Mutating an antibody against an archaeal L7Ae family protein

The target is a ribosomal L7Ae/L30e/S12e/Gadd45 family protein from Candidatus Woesearchaeota archaeon.

Target sequence: MAKPSDESGEIKKLLDAGKLVVGTDRTMKHLKNGSAKKVFLSKNVSQETHADVERYARLGGVDVVHAQLTSDEFGALCRRPFGISVLSVAKE

Starting antibody Fv, each chain numbered sequentially: VH: EVQLVESGGGLIQPGGSLRLSCVVSGFTSSLYADSWIRQAPGKGLEWVSVIAHYGSTNYADSVKGRFTISRDSSQNTLYLQMNSLRAEDTAVYYCARLSEYSNAWGQGTLVTVSS VL: DIQMTQSPSPLSASVGDRVTITCQASQDISYNLNWYQQKPGKAPKLLIHDADILQAGVPSRFSGSGSGTDFTFTISSLQPEDIATYYCQQFDGGTLTFGGGTKVEIK

Backbone model:
Amino acid sequence: MAKPSDESGEIKKLLDAGKLVVGTDRTMKHLKNGSAKKVFLSKNVSQETHADVERYARLGGVDVVHAQLTSDEFGALCRRPFGISVLSVAKE
Amino acid sequence: EVQLVESGGGLIQPGGSLRLSCVVSGFTSSLYADSWIRQAPGKGLEWVSVIAHYGSTNYADSVKGRFTISRDSSQNTLYLQMNSLRAEDTAVYYCARLSEYSNAWGQGTLVTVSS
Amino acid sequence: DIQMTQSPSPLSASVGDRVTITCQASQDISYNLNWYQQKPGKAPKLLIHDADILQAGVPSRFSGSGSGTDFTFTISSLQPEDIATYYCQQFDGGTLTFGGGTKVEIK
């Protein structure tokens, strides 16, 4: 069967290293500036947010991962009391 | 647009109990947290409590063991049960709904704890 | 608990001045910080979320910067309607503590 997803481990390592960009608005800012390297979308991301991210990610050649974690799981992993739909990694 | 209306404030003696309600109306499409914040007359904002979307709760040290935050099953009403009230709990109490994009606040309800 | 130290308090400035308010967190909170404006008798209004992201409808003269422990809120050109008290609020790790506030007055 399919392997368990490892994006939660990858995300946690990025968060602990201070390399994770949290939230839709900050990620979109990085995508529009060409400074995003990789984007994670929550399992239940809205179609609107998904379409916006994909549009700018395609223009910039940015990898987009549609994660197995829901927005509330992203929120909990990132120590937020609310849901988070989008995470990203900035270029160095 | 989200609207929040607090109720249940009033005058209470020290040691008493009071339950605040916050009715939430309007569309909320994202996963949110709900919080109580208070402001004593002439003073700054003080966080009181939060209930996360996934149900976990947290409290300011000044109210731990005395106050309890909860929501009804419909998520339309937020509560703050306040026990063992003290004079220093006197404040306007606001409820707020928080998300990654925005915060909606109520107009506040006054709680006065006085002999 | 994470402590938020906000300065100055109070602050007097003239119309047209650049106003700078700072918040310092007692530990690294990344960019998990909001800025609010509160006018007398009103509930606080969110101006900036996640340290530097301006809320929709908020004038561009407002801005924020910083990450980690040191954060700055700036009004590039103070207007009469900006008379208010400004608060930072951290939202790292399940608590939501506020700074002590900065009352901005016209001198």

All structures and outcomes here are computed predictions rather than measurements, and real binding may differ.

Does heavy A52P + heavy E100M cost us anything in binding to the target? Yes, predicted binding drops. Heavy E100 hydrogen bonds to the target's T24 side chain and the backbone of T24 and S85, while resting against F82 and I84. Methionine keeps only the F82 contact. Heavy P52 touches target P81 just as alanine does, so the lost glutamate bonds are the likelier cause, though the mutations are not separated. The starting design remains the incumbent, our best so far.

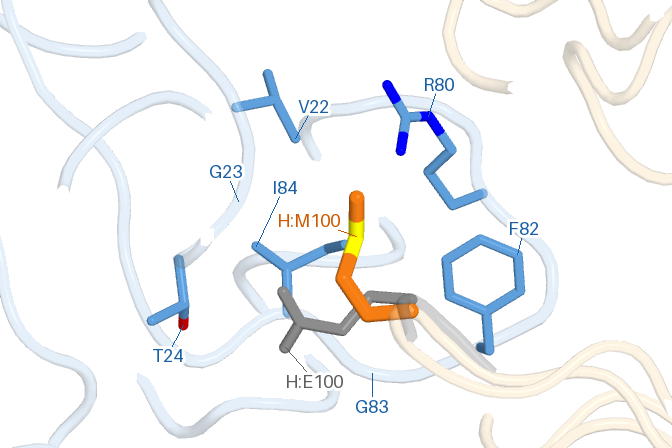
Heavy E100M near T24, F82 and I84, with the old side chain gray, the new one orange and target residues blue. Throughout, dashed lines are the polar contacts of just the one model drawn; some don't hold up in repeat predictions, and the text doesn't count them.

Is the heavy A33I + heavy E100I variant a weaker or stronger partner for the target? Much weaker, the model suggests. In the incumbent, heavy A33 fits against target P81 and F82. Isoleucine might crowd that spot, and at heavy 100 it cannot supply glutamate's hydrogen bonds. The variant cannot be placed reliably on the target, however, so both explanations are conjecture.

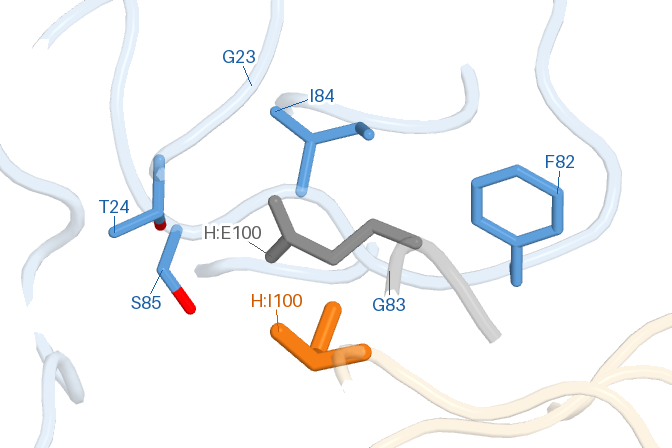
Heavy E100I, with the variant laid onto the earlier design's pose beside target T24, F82 and S85.

Does heavy S99T affect how the antibody binds? It isn't predicted to. Serine and threonine both just graze target F82 from CDR-H3, leaving the extra methyl group little to do. Serine stays.

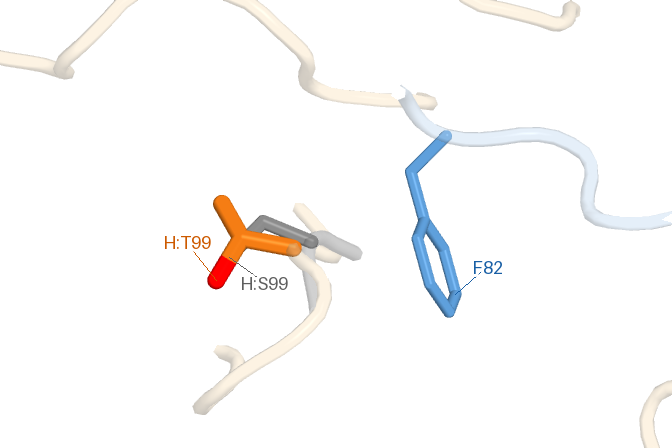
Heavy S99T beside target F82.

Do we give up any binding with heavy Y54R + light Y31D? No, modelled binding holds. Heavy Y54 lies against target A76 and bonds to the R80 backbone, whereas arginine forms a salt bridge with target D72. Light Y31 touches target R26 and bonds to the V22 backbone, whereas aspartate pairs with R26 and R80. The new charge pairs may simply repay what the tyrosines provided, and the incumbent stands.

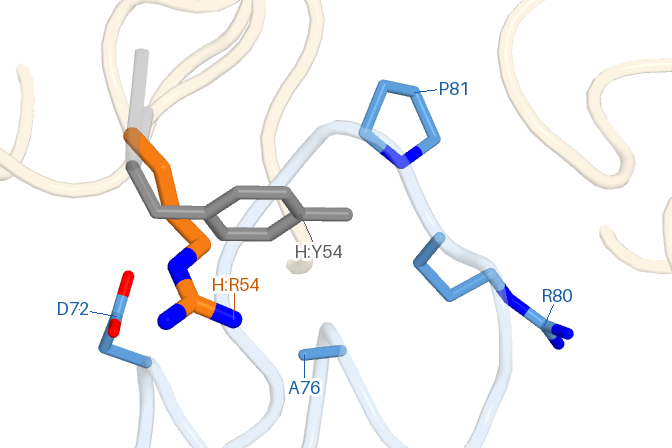
Heavy Y54R among target D72, A76, R80 and P81.

Does heavy E100R make a weaker or stronger partner? Weaker, by prediction. Arginine reaches target V22 and G23 and still touches F82, but gives up the bonds to T24 and S85 and brings a positive charge near R80. Heavy H53 and Y54 also lose their bonds to the target backbone. This lone mutation shows that the position matters, probably because the site suits a hydrogen bond acceptor.

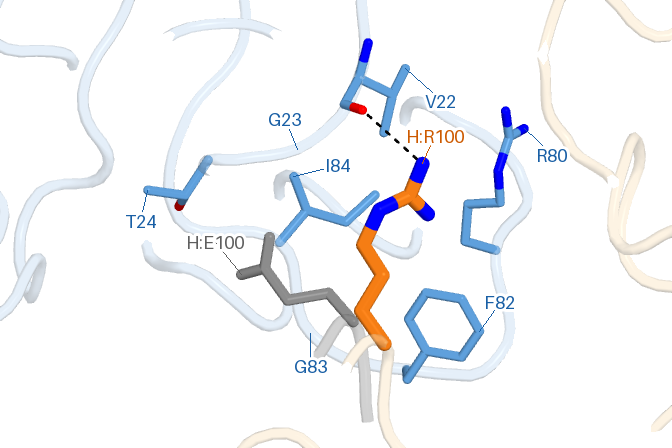
Heavy E100R near target V22, G23, T24, R80 and F82.

Does light Y31F make a difference to binding? None is predicted. Removing the hydroxyl in CDR-L1 removes the bond to the target's V22 backbone, while the ring still leans on R26. That bond looks dispensable, but the mutation earns no place in the incumbent.

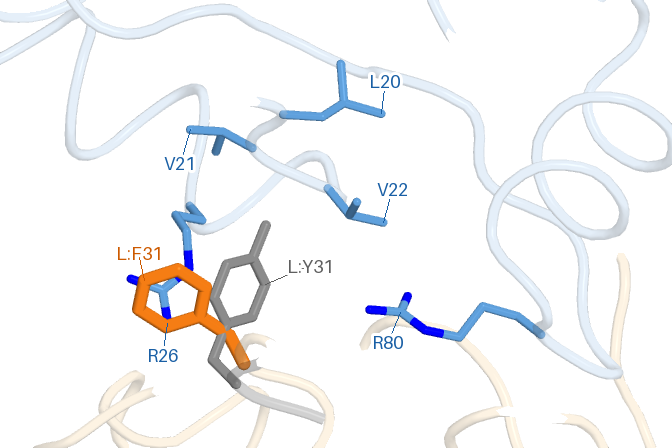
Light Y31F with target V22, R26 and R80.

Is there a binding cost to heavy L31D + light I53F? No, there is a large predicted gain. In CDR-H1, aspartate replaces leucine's packing against target S71 with a hydrogen bond and keeps the backbone bond to G83, despite sitting near the negative D72. In CDR-L2, phenylalanine covers target D25 and R26 as isoleucine does and extends to K29, plausibly because a broad ring fits along the carbon stretches of charged side chains. Heavy E100 loses its bond to the target's S85 backbone. Either mutation or both could drive the gain, and both enter the new incumbent.

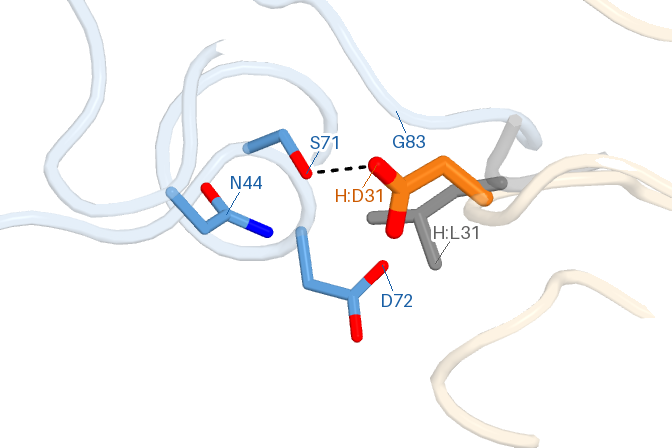
Heavy L31D beside target S71, D72 and G83.

Is the light N32S variant a weaker or stronger partner? Stronger, the model indicates. Both side chains hydrogen bond to target R80, and the differences appear nearby. Light D50 gains a salt bridge with target R26, light D92 gains one with target R80, and light G94 bonds backbone to backbone with target R79. The smaller serine may let the surrounding loops settle closer. It is carried forward.

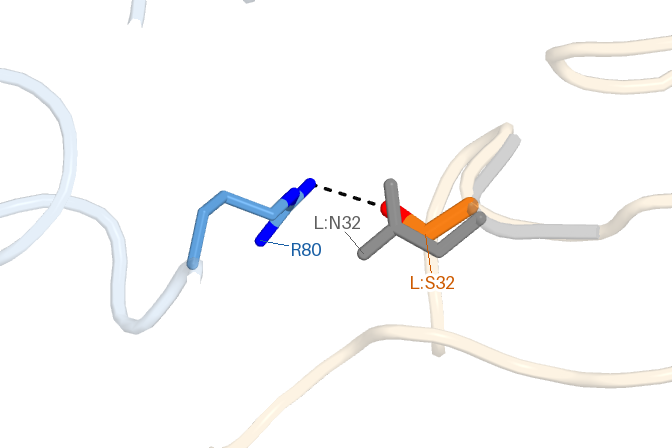
Light N32S next to target R80.

Does heavy S30R + heavy H53S + light F91E change binding? It seems to: predicted binding improves. Where heavy H53 rests on target D72, serine hydrogen bonds to it, and adds a bond to the P81 backbone while keeping the existing one. Neighboring heavy Y54 now also meets target G75 and P81. Heavy R30 only brushes target D72, from a position with no stable contact before, and light E91 keeps phenylalanine's contact with target F82 but not R80. The serine offers the most visible explanation, though this round cannot isolate it. All three join the incumbent.

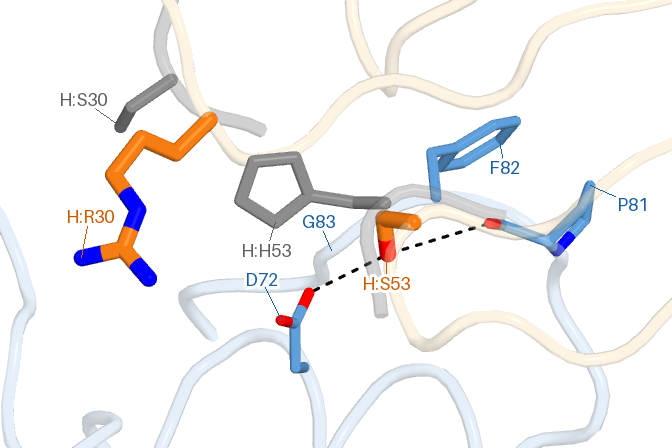
Heavy H53S and heavy S30R near target D72, P81 and G83.

Does light F53W cost us any binding? Yes, the model expects a loss. Tryptophan touches the same target residues as phenylalanine: D25, R26 and K29. Elsewhere, salt bridges form with target R79 and R80, but heavy V50 and Y54 lose their respective contacts with target P81 and G75, and a heavy S53 bond moves from target P81 to G83. The larger ring may shift the whole antibody, though the contacts give no clear verdict. Phenylalanine stays.

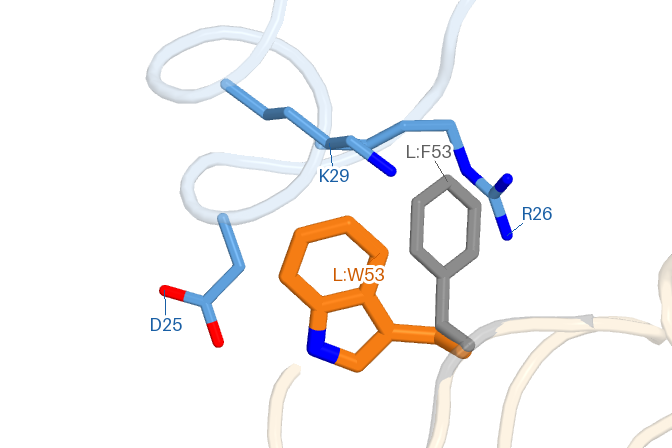
Light F53W by target D25, R26 and K29, with the old binder laid onto the new pose.

Is heavy S53E + light Y31D + light D50E a weaker or stronger partner than the incumbent? Weaker, according to the prediction. Heavy E53 loses serine's bonds to target D72 and P81, perhaps because D72 repels it. Light E50 keeps a backbone bond to target R26 but loses the salt bridge, while light D31 adds one to its contact with that arginine. Since light Y31D was part of an earlier neutral round, suspicion leans toward the glutamates. None of these mutations is kept.

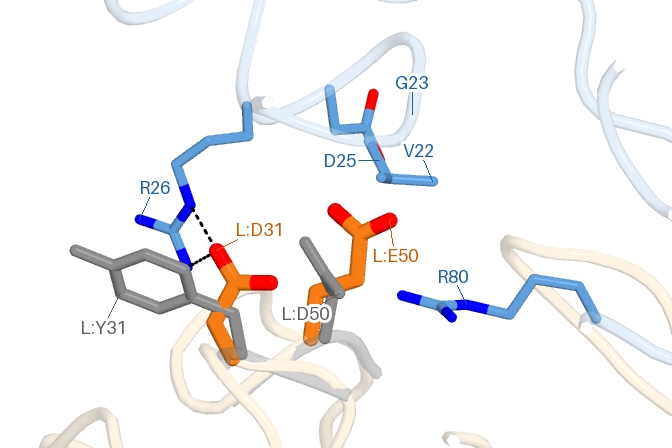
Light D50E and light Y31D around target D25, R26 and R80.

Does heavy A52S alter binding? Not appreciably in the model. Serine sits on target P81 as alanine does, with no new hydrogen bond to the target. Heavy Y54 slips off target G75 and P81 at no evident cost, and the incumbent is unchanged.

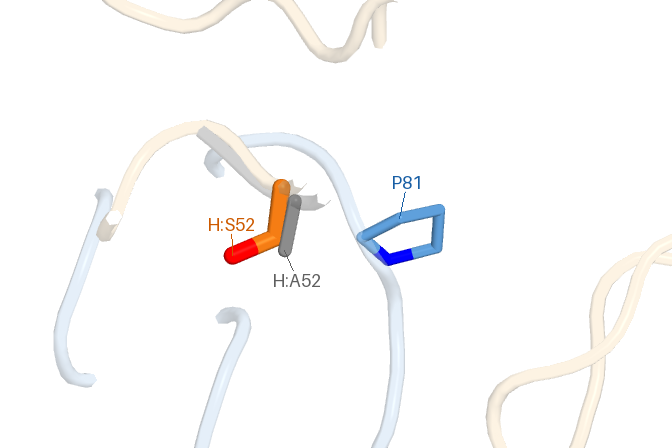
Heavy A52S against target P81.

Do we lose binding with heavy D31N + heavy Y101S? No, it is expected to hold. Asparagine keeps the bonds to target S71 and G83 and replaces the like-charge encounter with D72 with a hydrogen bond. Heavy Y101 bonds to target T24 and covers T24 and D25, whereas serine hardly reaches D25. Both changes may be minor, or a gain may cancel a loss. Neither is adopted.

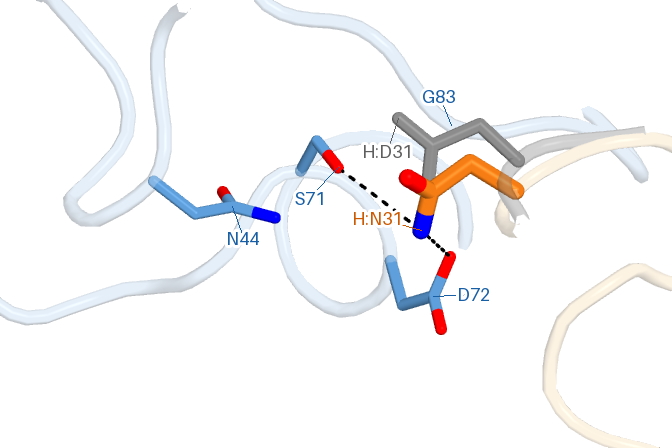
Heavy D31N with target S71, D72 and G83.

Does heavy S99T + heavy Y101D + light S32N give a weaker or stronger partner? Neither, as computed. Heavy T99 again only skims target F82, and heavy D101 trades tyrosine's contacts for a place near the like-charged target D25. Light N32 keeps the bond to target R80 and also presses against it. The links to target R26 and R79 that arrived with serine disappear, but light D50 and E91 gain salt bridges with target R80, which may compensate. We keep the incumbent.

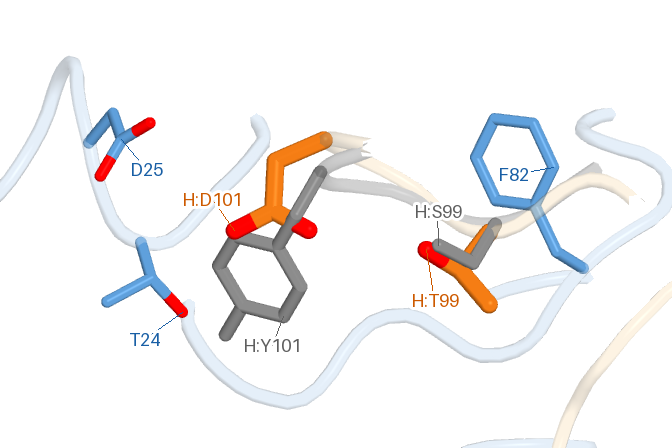
Heavy Y101D and heavy S99T near target T24, D25 and F82.

Does heavy E100L + light F53Q affect binding? It appears to: predicted binding weakens sharply. Leucine retains contact with target F82 but loses G23, I84 and the hydrogen bonds to T24. Glutamine touches only target R26, where phenylalanine spans D25, R26 and K29. Both losses plausibly contribute, in unknown shares, and the pair is discarded.

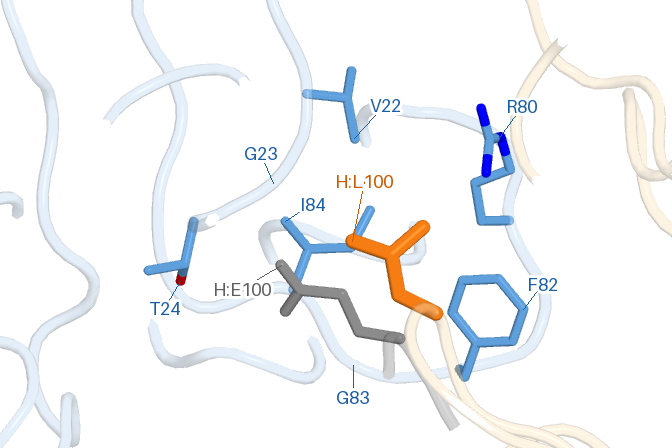
Heavy E100L among target G23, T24, F82 and I84.

The best design overall is the incumbent from round nine, predicted to bind far better than the start. It carries heavy S30R + heavy L31D + heavy H53S + light N32S + light I53F + light F91E.

Final sequence: VH: EVQLVESGGGLIQPGGSLRLSCVVSGFTSRDYADSWIRQAPGKGLEWVSVIASYGSTNYADSVKGRFTISRDSSQNTLYLQMNSLRAEDTAVYYCARLSEYSNAWGQGTLVTVSS VL: DIQMTQSPSPLSASVGDRVTITCQASQDISYSLNWYQQKPGKAPKLLIHDADFLQAGVPSRFSGSGSGTDFTFTISSLQPEDIATYYCQQEDGGTLTFGGGTKVEIK

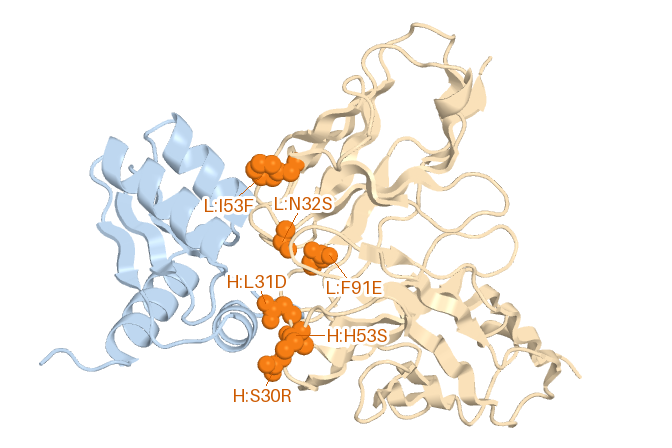
The final complex, with the target pale blue, the antibody pale orange and side chains that differ from the start as orange spheres.

So what does this target want from a binder? The predictions most consistently favor glutamate at heavy 100, accepting hydrogen bonds from target T24 while lying against F82 and I84. Every variant with a hydrophobic residue or arginine there fares worse, although only arginine is tested alone. They also favor a short polar side chain at heavy 31, aspartate or perhaps asparagine, facing target S71, and serine at heavy 53, bonding to target D72 and the P81 backbone. Both preferences come from combined mutations. Heavy A33, V50, A52 and Y54 complete the packing around target P81.

On the light chain, the predictions favor phenylalanine at 53, across target D25, R26 and K29, with light D50 and D52 supplying nearby salt bridges and a small serine at light 32 meeting target R80. They leave some latitude at light 31 and heavy 99, and possibly heavy 101. They argue against tryptophan at light 53 and, less certainly, against glutamine there, glutamate at heavy 53 or light 50, and isoleucine at heavy 33. Extra salt bridges alone do not reliably improve predicted binding, so avoid adding them at the expense of the hydrogen bonds and packing already in place.